Target, ADP ribosyltransferase domain-containing protein from Planktothrix phage PaV-LD: MLLKLIGDGTHEGMPKNAQEYYDMVTKSGGKITKEEAEGTIKAIEKWGFDSNYVRDVQKAGKSSQAEQYITDYINNSTPYKGELYRGLSIYMENPRDFIKVGQLLDNQGAHASWTSKPKVAEWFADEPDDYRYSVVIKSINNKTGASIRNIAEEWQGGFMGMEEVIVPKNAKHIVRSIKEIKKDVFFVEVEEV
Starting design, a 63-residue minibinder: MRFFVGYLLIKPKIFKDGSILFKVLNVKTDKILRVYIKREGDIYTITVYDEDDKVIAEKKFER

Folding the sequences together gives this model.
């Protein structure tokens, strides 16, 4: 166990299904069709299983209907309120040369999966070895990330337990602190700017 | 590679000597376990580590 972390946010009020997403957009003065709302929920459900079908399109500088639906969902949603976490493995000789206090971090051209649940981030941060370091990143002031936690069906019990928040590809974060909590394992606090 | 089995989120790591580490997160209980499997000759050893890397179970099998 890397740290005894307890999340402080909530996914309350986020849509569970196409009807709730449609209502959320309409109440905010936006417009989508019911077909677009249904397509968005399906795109998010597939993202939960395997996000690469969208992320690969984005990294290639391309677009797809699913990518647009997920991007629209992020833009139409109230940003998640609370702390977010992301677990990473970094392959490099010295991670302090890569990550420094004051450094601007980006999402490298694609939407990124974060979690409100520190244990999920700890799980994603692979054990360090000769060629990699383990990093857990904590964001304390999310501005753009949108929760997909409440979009669930029977098969998605595990998906809901991940408490996923999608942070858009153009989000940027500044490193505020770096702590080595055990050998080759780093805890990094960032702020979205 | 990672995958769900029920509420268990699992990923393997295969080492050069053929041993395997499974990192397991139970998303319902928020507990992480590590299951290490190694073979030494005809003996398989399965070791289960809790969140603090403490051995909580170990069993040996002979082929």
């Amino acid at each position: 166990m890397l740290l005894k972390l307890i999340g402080d946010g909530t996914h309350e009020g986020m849509p569970k299904n196409a009807q709730e997403y449609y209502d959320m957009v309409t109440k905010s003065g936006g417009k989508i069709t019911k077909e677009e709302a249904e397509g968005t929920i399906k795109a998010i459900e597939k993202w939960g299983f395997d996000s690469n079908y969208v992320r690969d399109v984005q990294k290639a500088g391309k677009s797809s209907q699913a990518e647009q639906y997920i991007t629209d969902y992020i833009n139409n949603s109230t940003p998640y309120k609370g702390e977010l976490y992301r677990g990473l493995s970094i392959y490099m000789e010295n991670p302090r040369d890569f990550i420094k206090v004051g450094q601007l971090l980006d999402n490298q051209g694609a939407h990124a999966s974060w979690t409100s649940k520190p244990k999920v981030a700890e799980w994603f941060a692979d054990e360090p070895d000769d060629y990699r370091y383990s990093v857990v990143i904590k964001s304390i002031n999310n501005k753009t990330g949108a929760s997909i936690r409440n979009i669930a069906e029977e098969w998605q019990g595990g998906f809901m337990g991940m408490e996923e928040v999608i942070v858009p590809k153009n989000a940027k974060h500044i490193v505020r602190s770096i702590k080595e909590i055990k050998k080759d394992v780093f805890f990094v606090e960032v702020e979205e700017v | 590679m990672r995958f769900f089995v029920g509420y268990l989120l699992i990923k393997p790591k295969i080492f050069k000597d053929g041993s395997i580490l499974f990192k397991v997160l139970n998303v319902k209980t928020d507990k992480i376990l590590r299951v290490y499997i190694k073979r030494e000759g005809d003996i398989y050893t399965i070791t289960v580590y809790d969140e603090d890397d403490k051995v909580i179970a170990e069993k040996k099998f002979e082929r």

The site on the target combined a helix carrying K119, V120, E122, W123 and F124, an acidic loop with D126, E127, D129 and D130, and a glycine-rich loop from G157 to M162. The binder covered it mainly with its strands. Binder K11 and K23 reached the target's W123 and its acidic neighbors, binder L25 and I32 lay against the helix, and binder D30, E51 and D53 paired with target lysines K117, K119 and K182. All structures and binding changes reported here are predictions from a computational model, not observations. Each variant was compared with the current lead, the best design up to that point.

## Variant 1: E to R at position 51

This variant changed E to R at position 51, in a binder loop, and its predicted binding was weaker than that of the starting design, which remained the current lead. E51 had formed a salt bridge with the target's K119 and a backbone hydrogen bond with the target's M1. R51 instead sat near K119 with the same positive charge, which probably repelled it. The modelled pose also shifted: binder R2 gained a salt bridge with the target's E164, while binder L9 and K11 lost hydrogen bonds to W123.

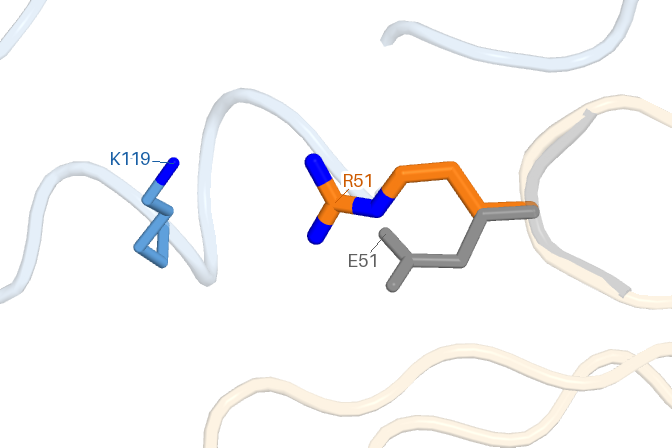
E to R at position 51, with the target's K119; the old side chain is gray, the new one orange and the target residue blue. In every panel, a dashed line is a polar contact in that particular model; only those that persist from model to model count as bonds in the text.

## Variant 2: L to F at position 9 and D to I at position 30

Two strand residues changed together, L to F at position 9 and D to I at position 30. The pair was predicted to diminish binding greatly, and the lead stayed in place. L9 had rested against the target's W123, and D30 had paired with K117 and touched K119. The model could not place the variant reliably, so its new contacts are unknown. Losing a negative charge beside two target lysines may have contributed, but this pair cannot separate the two changes.

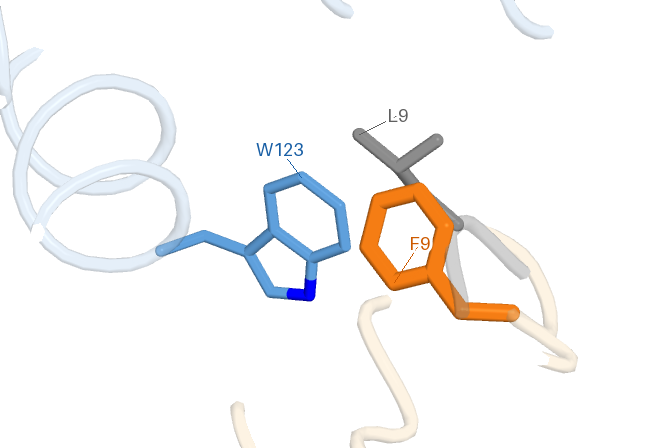
L to F at position 9, with the target's W123.

## Variant 3: D to K at positions 30 and 52

Here D became K at both position 30 and position 52. Predicted binding was much weaker, and the lead was unchanged. D30 had made the salt bridge with the target's K117, whereas D52, in a loop, had only grazed M1. No dependable pose came out for the variant. A lysine at position 30 would bring positive charge toward K117 and K119, a likely source of repulsion, though the share due to position 52 is unresolved.

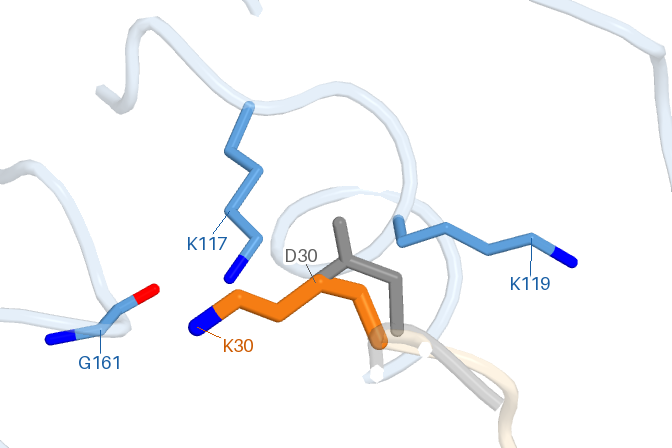
D to K at position 30, with the target's K117, K119 and G161.

## Variant 4: R to N at position 2 and I to K at position 32

The changes were R to N at position 2, in a loop, and I to K at position 32, in a strand. Together they were predicted to weaken binding, so the lead was kept. R2 had lain against the target's W123 and F124, and I32 against K119, E122 and W123. The modelled interface was too uncertain to read. Replacing a nonpolar side chain with a charged one next to W123 probably did not help, but the loss cannot be assigned to either position.

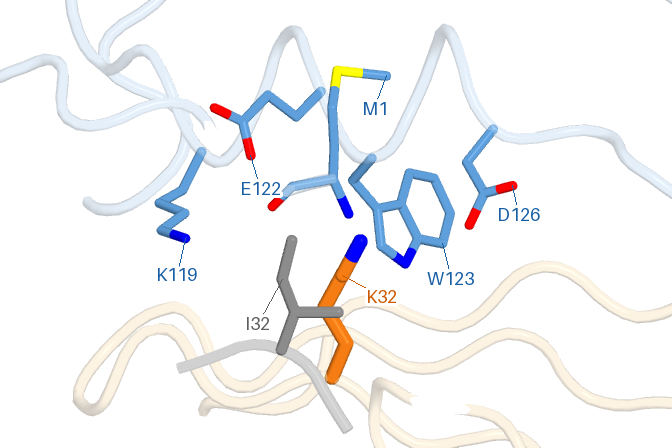
I to K at position 32, with the target's M1, K119, E122, W123 and D126.

## Variant 5: F to E at position 4 and L to E at position 21

This variant carried F to E at position 4 and L to E at position 21, both in strands. Its predicted binding fell sharply, and the lead did not change. F4 had packed against the target's G158 and M162, while L21 had made only slight contact with E127. The variant's pose was not reliable. One plausible factor is the new negative charge near the target's E127, but the effects of the two glutamates remain entangled.

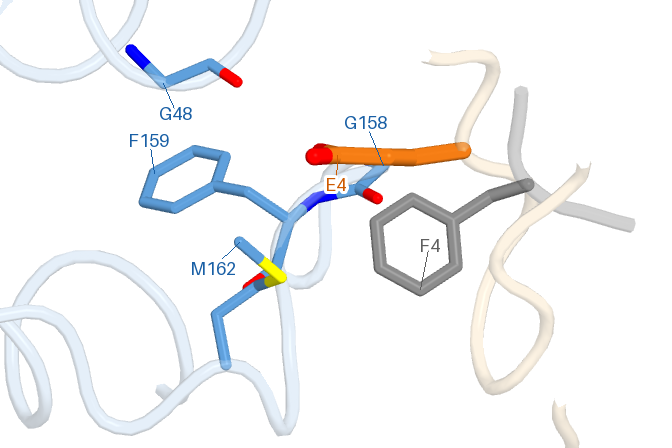
F to E at position 4, with the target's G48, G158, F159 and M162.

## Variant 6: K to E at position 23 and L to M at position 25

Two residues of one strand changed, K to E at position 23 and L to M at position 25. The model predicted a large loss of binding, leaving the lead as it was. K23 had been a hub: its side chain hydrogen-bonded to the backbone of the target's E122, W123 and A125 and formed a salt bridge with E127. L25 had nestled against K119, V120 and W123. The new arrangement could not be modelled with confidence. Glutamate would turn the attraction to E127 into repulsion, which may explain much of the drop, although the methionine was not tested alone.

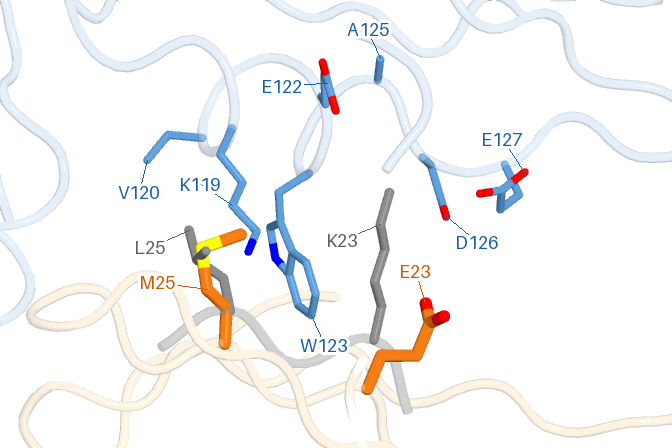
K to E at position 23 and L to M at position 25, with the target's K119, V120, E122, W123, A125, D126 and E127.

## Variant 7: V to N at position 27

A single loop change, V to N at position 27, gave weaker predicted binding, and the lead was retained. V27 had touched the target's G158 and G161 and made a backbone hydrogen bond to K117. N27 still hydrogen-bonded to K117, now through its side chain, and still touched G161, but it lost G158. Binder F4 also left G158 for M160. The smaller nonpolar contact probably outweighed the polar one that asparagine offered.

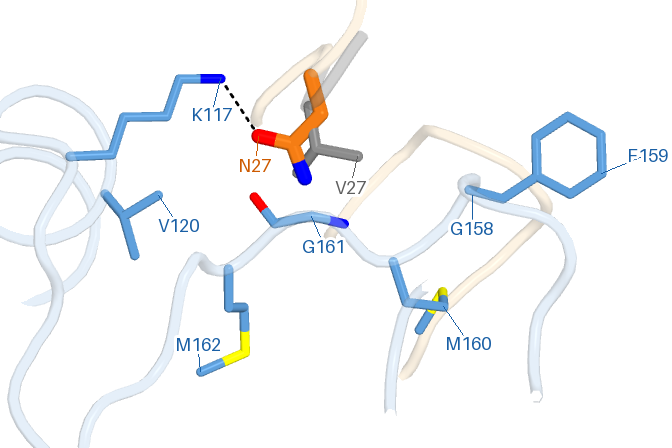
V to N at position 27, with the target's K117, V120, G158, F159, M160, G161 and M162.

## Variant 8: D to I at position 30

With D to I at position 30 as the only change, predicted binding was again much weaker, and the lead held. This isolated one half of an earlier pair: removing D30 was enough for a large loss. The model offered no trustworthy pose, but isoleucine cannot form the salt bridge that D30 had made with the target's K117, and that is the likeliest reason.

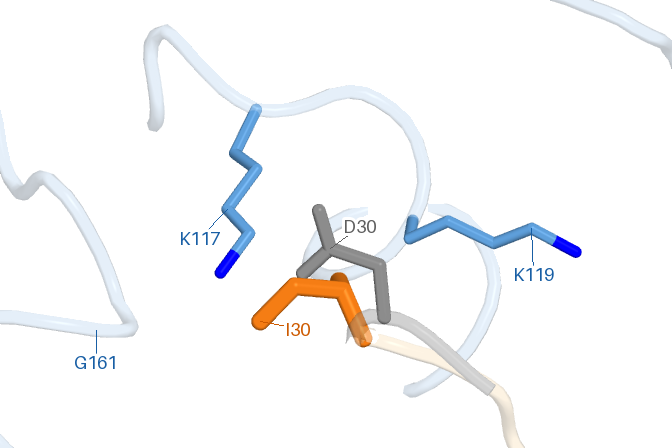
D to I at position 30, with the target's K117, K119 and G161.

## Variant 9: F to N at position 4 and K to R at position 11

Two strand residues changed, F to N at position 4 and K to R at position 11. Predicted binding was stronger, and the variant became the current lead. N4 gave up F4's contact with the target's M162, kept G158 and gained a hydrogen bond to Q156. R11 preserved K11's hydrogen bonds to the backbone of W123 and F124 and its salt bridge with D126, and added packing on F124. Arginine's larger side chain probably suited that aromatic neighbor, but the gain belongs to the pair.

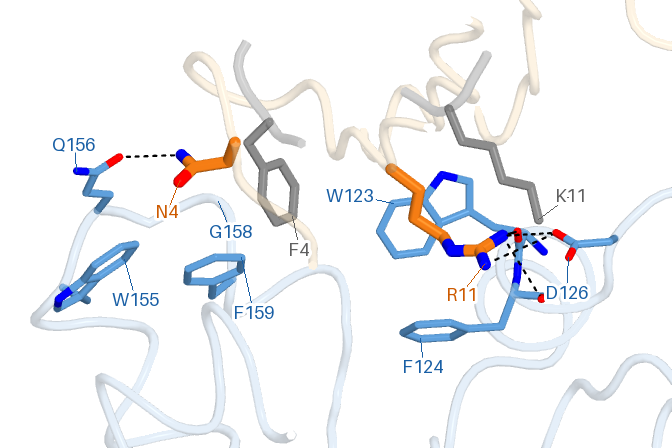
F to N at position 4 and K to R at position 11, with the target's W123, F124, D126, W155, Q156, G158 and F159.

## Variant 10: I to T at position 32

The new lead was changed from I to T at position 32 alone. The model predicted a large drop in binding, so the lead was not replaced. I32 had been in contact with the target's K119, E122 and W123; where T32 would sit could not be determined. Threonine is smaller and more polar, and so probably filled the space beside W123 less well.

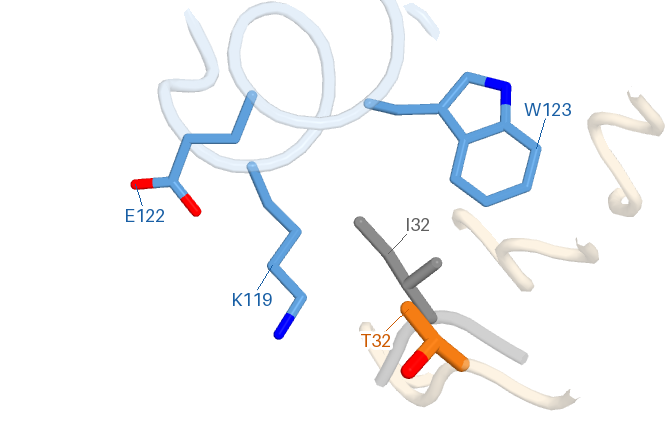
I to T at position 32, with the target's K119, E122 and W123.

## Variant 11: I to S at position 10 and I to W at position 32

This variant combined I to S at position 10 with I to W at position 32. It was predicted to bind far more weakly, and the lead carried on. I10 had made only marginal contact with the target's W123, while I32 had covered K119, E122 and W123. The pose was again unreliable. Tryptophan is nonpolar but much bulkier than isoleucine, so it may not have fitted, though the serine could also have contributed.

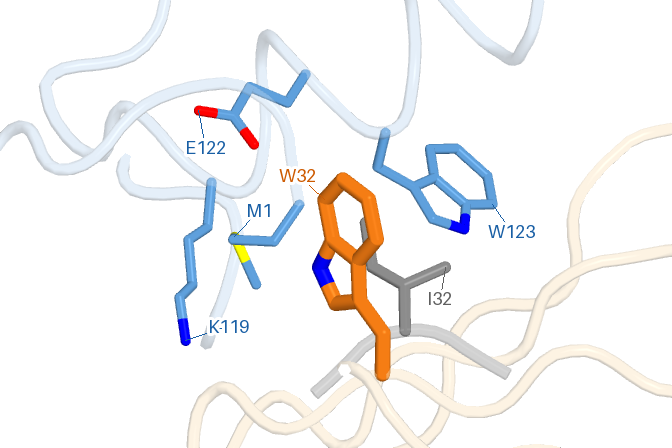
I to W at position 32, with the target's M1, K119, E122 and W123.

## Variant 12: R to Q at position 2 and N to K at position 4

Position 2 went from R to Q and position 4 from N to K. Predicted binding was much weaker, and the lead stood. In the lead, R2 had formed a salt bridge with the target's E164 and hydrogen bonds to the backbone of W47 and G48, while N4 had hydrogen-bonded to Q156. No clear interface could be modelled. Glutamine has no charge to pair with E164, a probable cost, but the two changes were not separated.

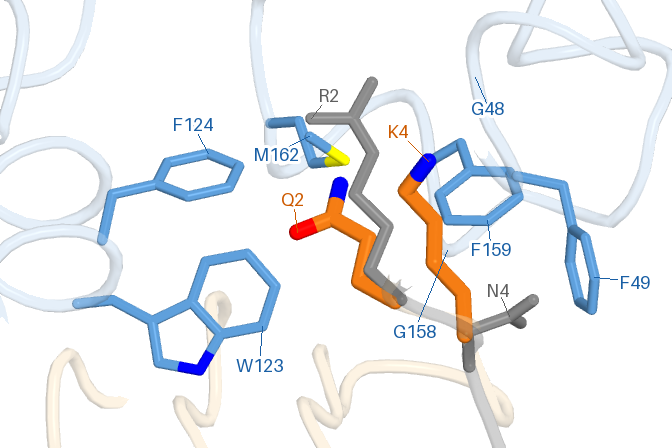
R to Q at position 2 and N to K at position 4, with the target's G48, F49, W123, F124, G158, F159 and M162.

## Variant 13: L to H at position 9 and E to D at position 51

The changes were L to H at position 9 and E to D at position 51. Together they were predicted to boost binding, and the variant became the current lead. H9 kept L9's contacts with the target's W123 and M162, and its side chain added a hydrogen bond to the backbone of M160. D51 retained the salt bridge with K119 and regained a backbone hydrogen bond with M1. Histidine's ability to pack and hydrogen-bond at once may have helped, but the improvement is shared.

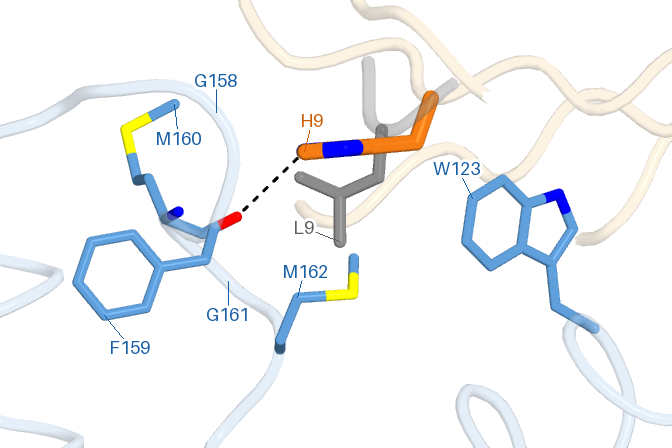
L to H at position 9, with the target's W123, G158, F159, M160, G161 and M162.

## Variant 14: L to V at position 21

One strand change, L to V at position 21, gave stronger predicted binding, and this variant took over as the current lead. V21 touched the target's E127 less than L21 had. Meanwhile, binder K13 exchanged its salt bridge with D129 for one with D126 and gained a hydrogen bond to Y91. The direct contacts at position 21 do not explain the gain; the rearrangement of K13 may.

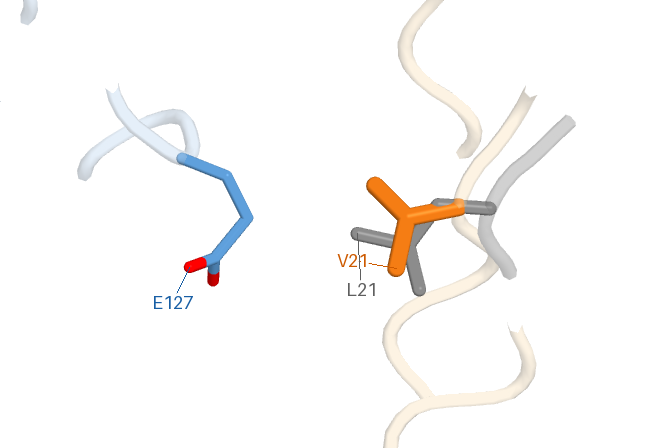
L to V at position 21, with the target's E127.

## Variant 15: R to K at position 11 and F to Y at position 15

Two residues of the same strand changed, R to K at position 11 and F to Y at position 15. Predicted binding was far weaker, and the lead was kept. K11 held its backbone hydrogen bonds and the salt bridge with the target's D126 but lost packing on F124. Y15 exchanged contact with E127 for contact with R132. Nearby, binder I14 and K16 lost backbone hydrogen bonds to R132 and D129. Those losses may account for much of the drop, but which change caused them is unclear.

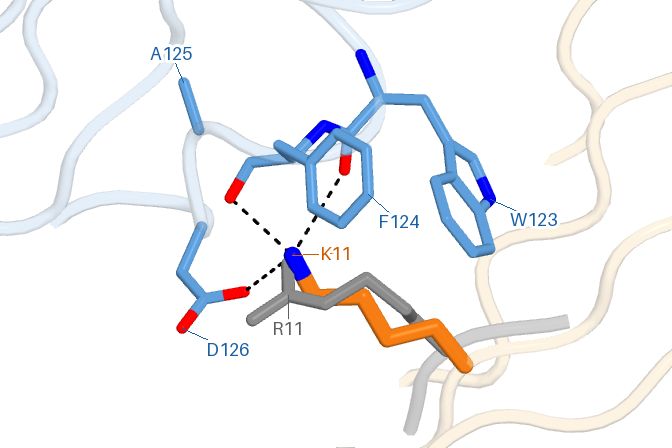
R to K at position 11, with the target's W123, F124, A125 and D126.

## Final design

The best design overall was the variant with V at position 21, which also carried N4, H9, R11 and D51. Its predicted binding was far stronger than that of the starting design.

Final design: MRFNVGYLHIRPKIFKDGSIVFKVLNVKTDKILRVYIKREGDIYTITVYDDDDKVIAEKKFER

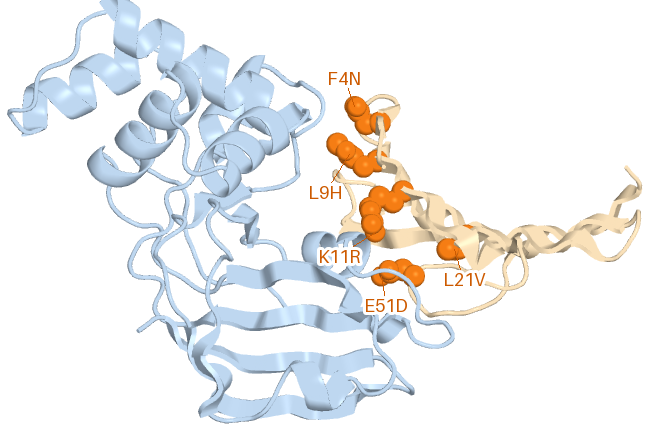
The whole final complex, with the target pale blue, the binder pale orange and the side chains that differ from the start as orange spheres.

## What this target wants from a binder

The predictions favor a binder that places positive charge against the target's acidic loop and negative charge against its lysines, with nonpolar side chains between them over W123. Binder positions 11, 13 and 23 serve the acidic side. Lysine or arginine worked at 11, with arginine in the best design; glutamate at 23 should be avoided, though it was tried only alongside a change at 25. Arginine at position 2 also looks worth keeping, since both variants that removed it lost ground, each with a second change.

Opposite K117 and K119, the predictions favor aspartate at position 30, where isoleucine alone was very costly, and an acidic residue at position 51, where arginine was harmful. Position 32 wants isoleucine: threonine alone was much worse, and lysine and tryptophan did no better in pairs. Valine is preferred to asparagine at 27.

Around the glycine-rich loop, asparagine at 4 and histidine at 9 are promising, but each arrived with another change. At 21, valine beat leucine for reasons the contacts leave open. Above all, the predictions warn against reversing a charge that already has a partner, or putting a polar or ill-sized side chain against W123 where isoleucine fits.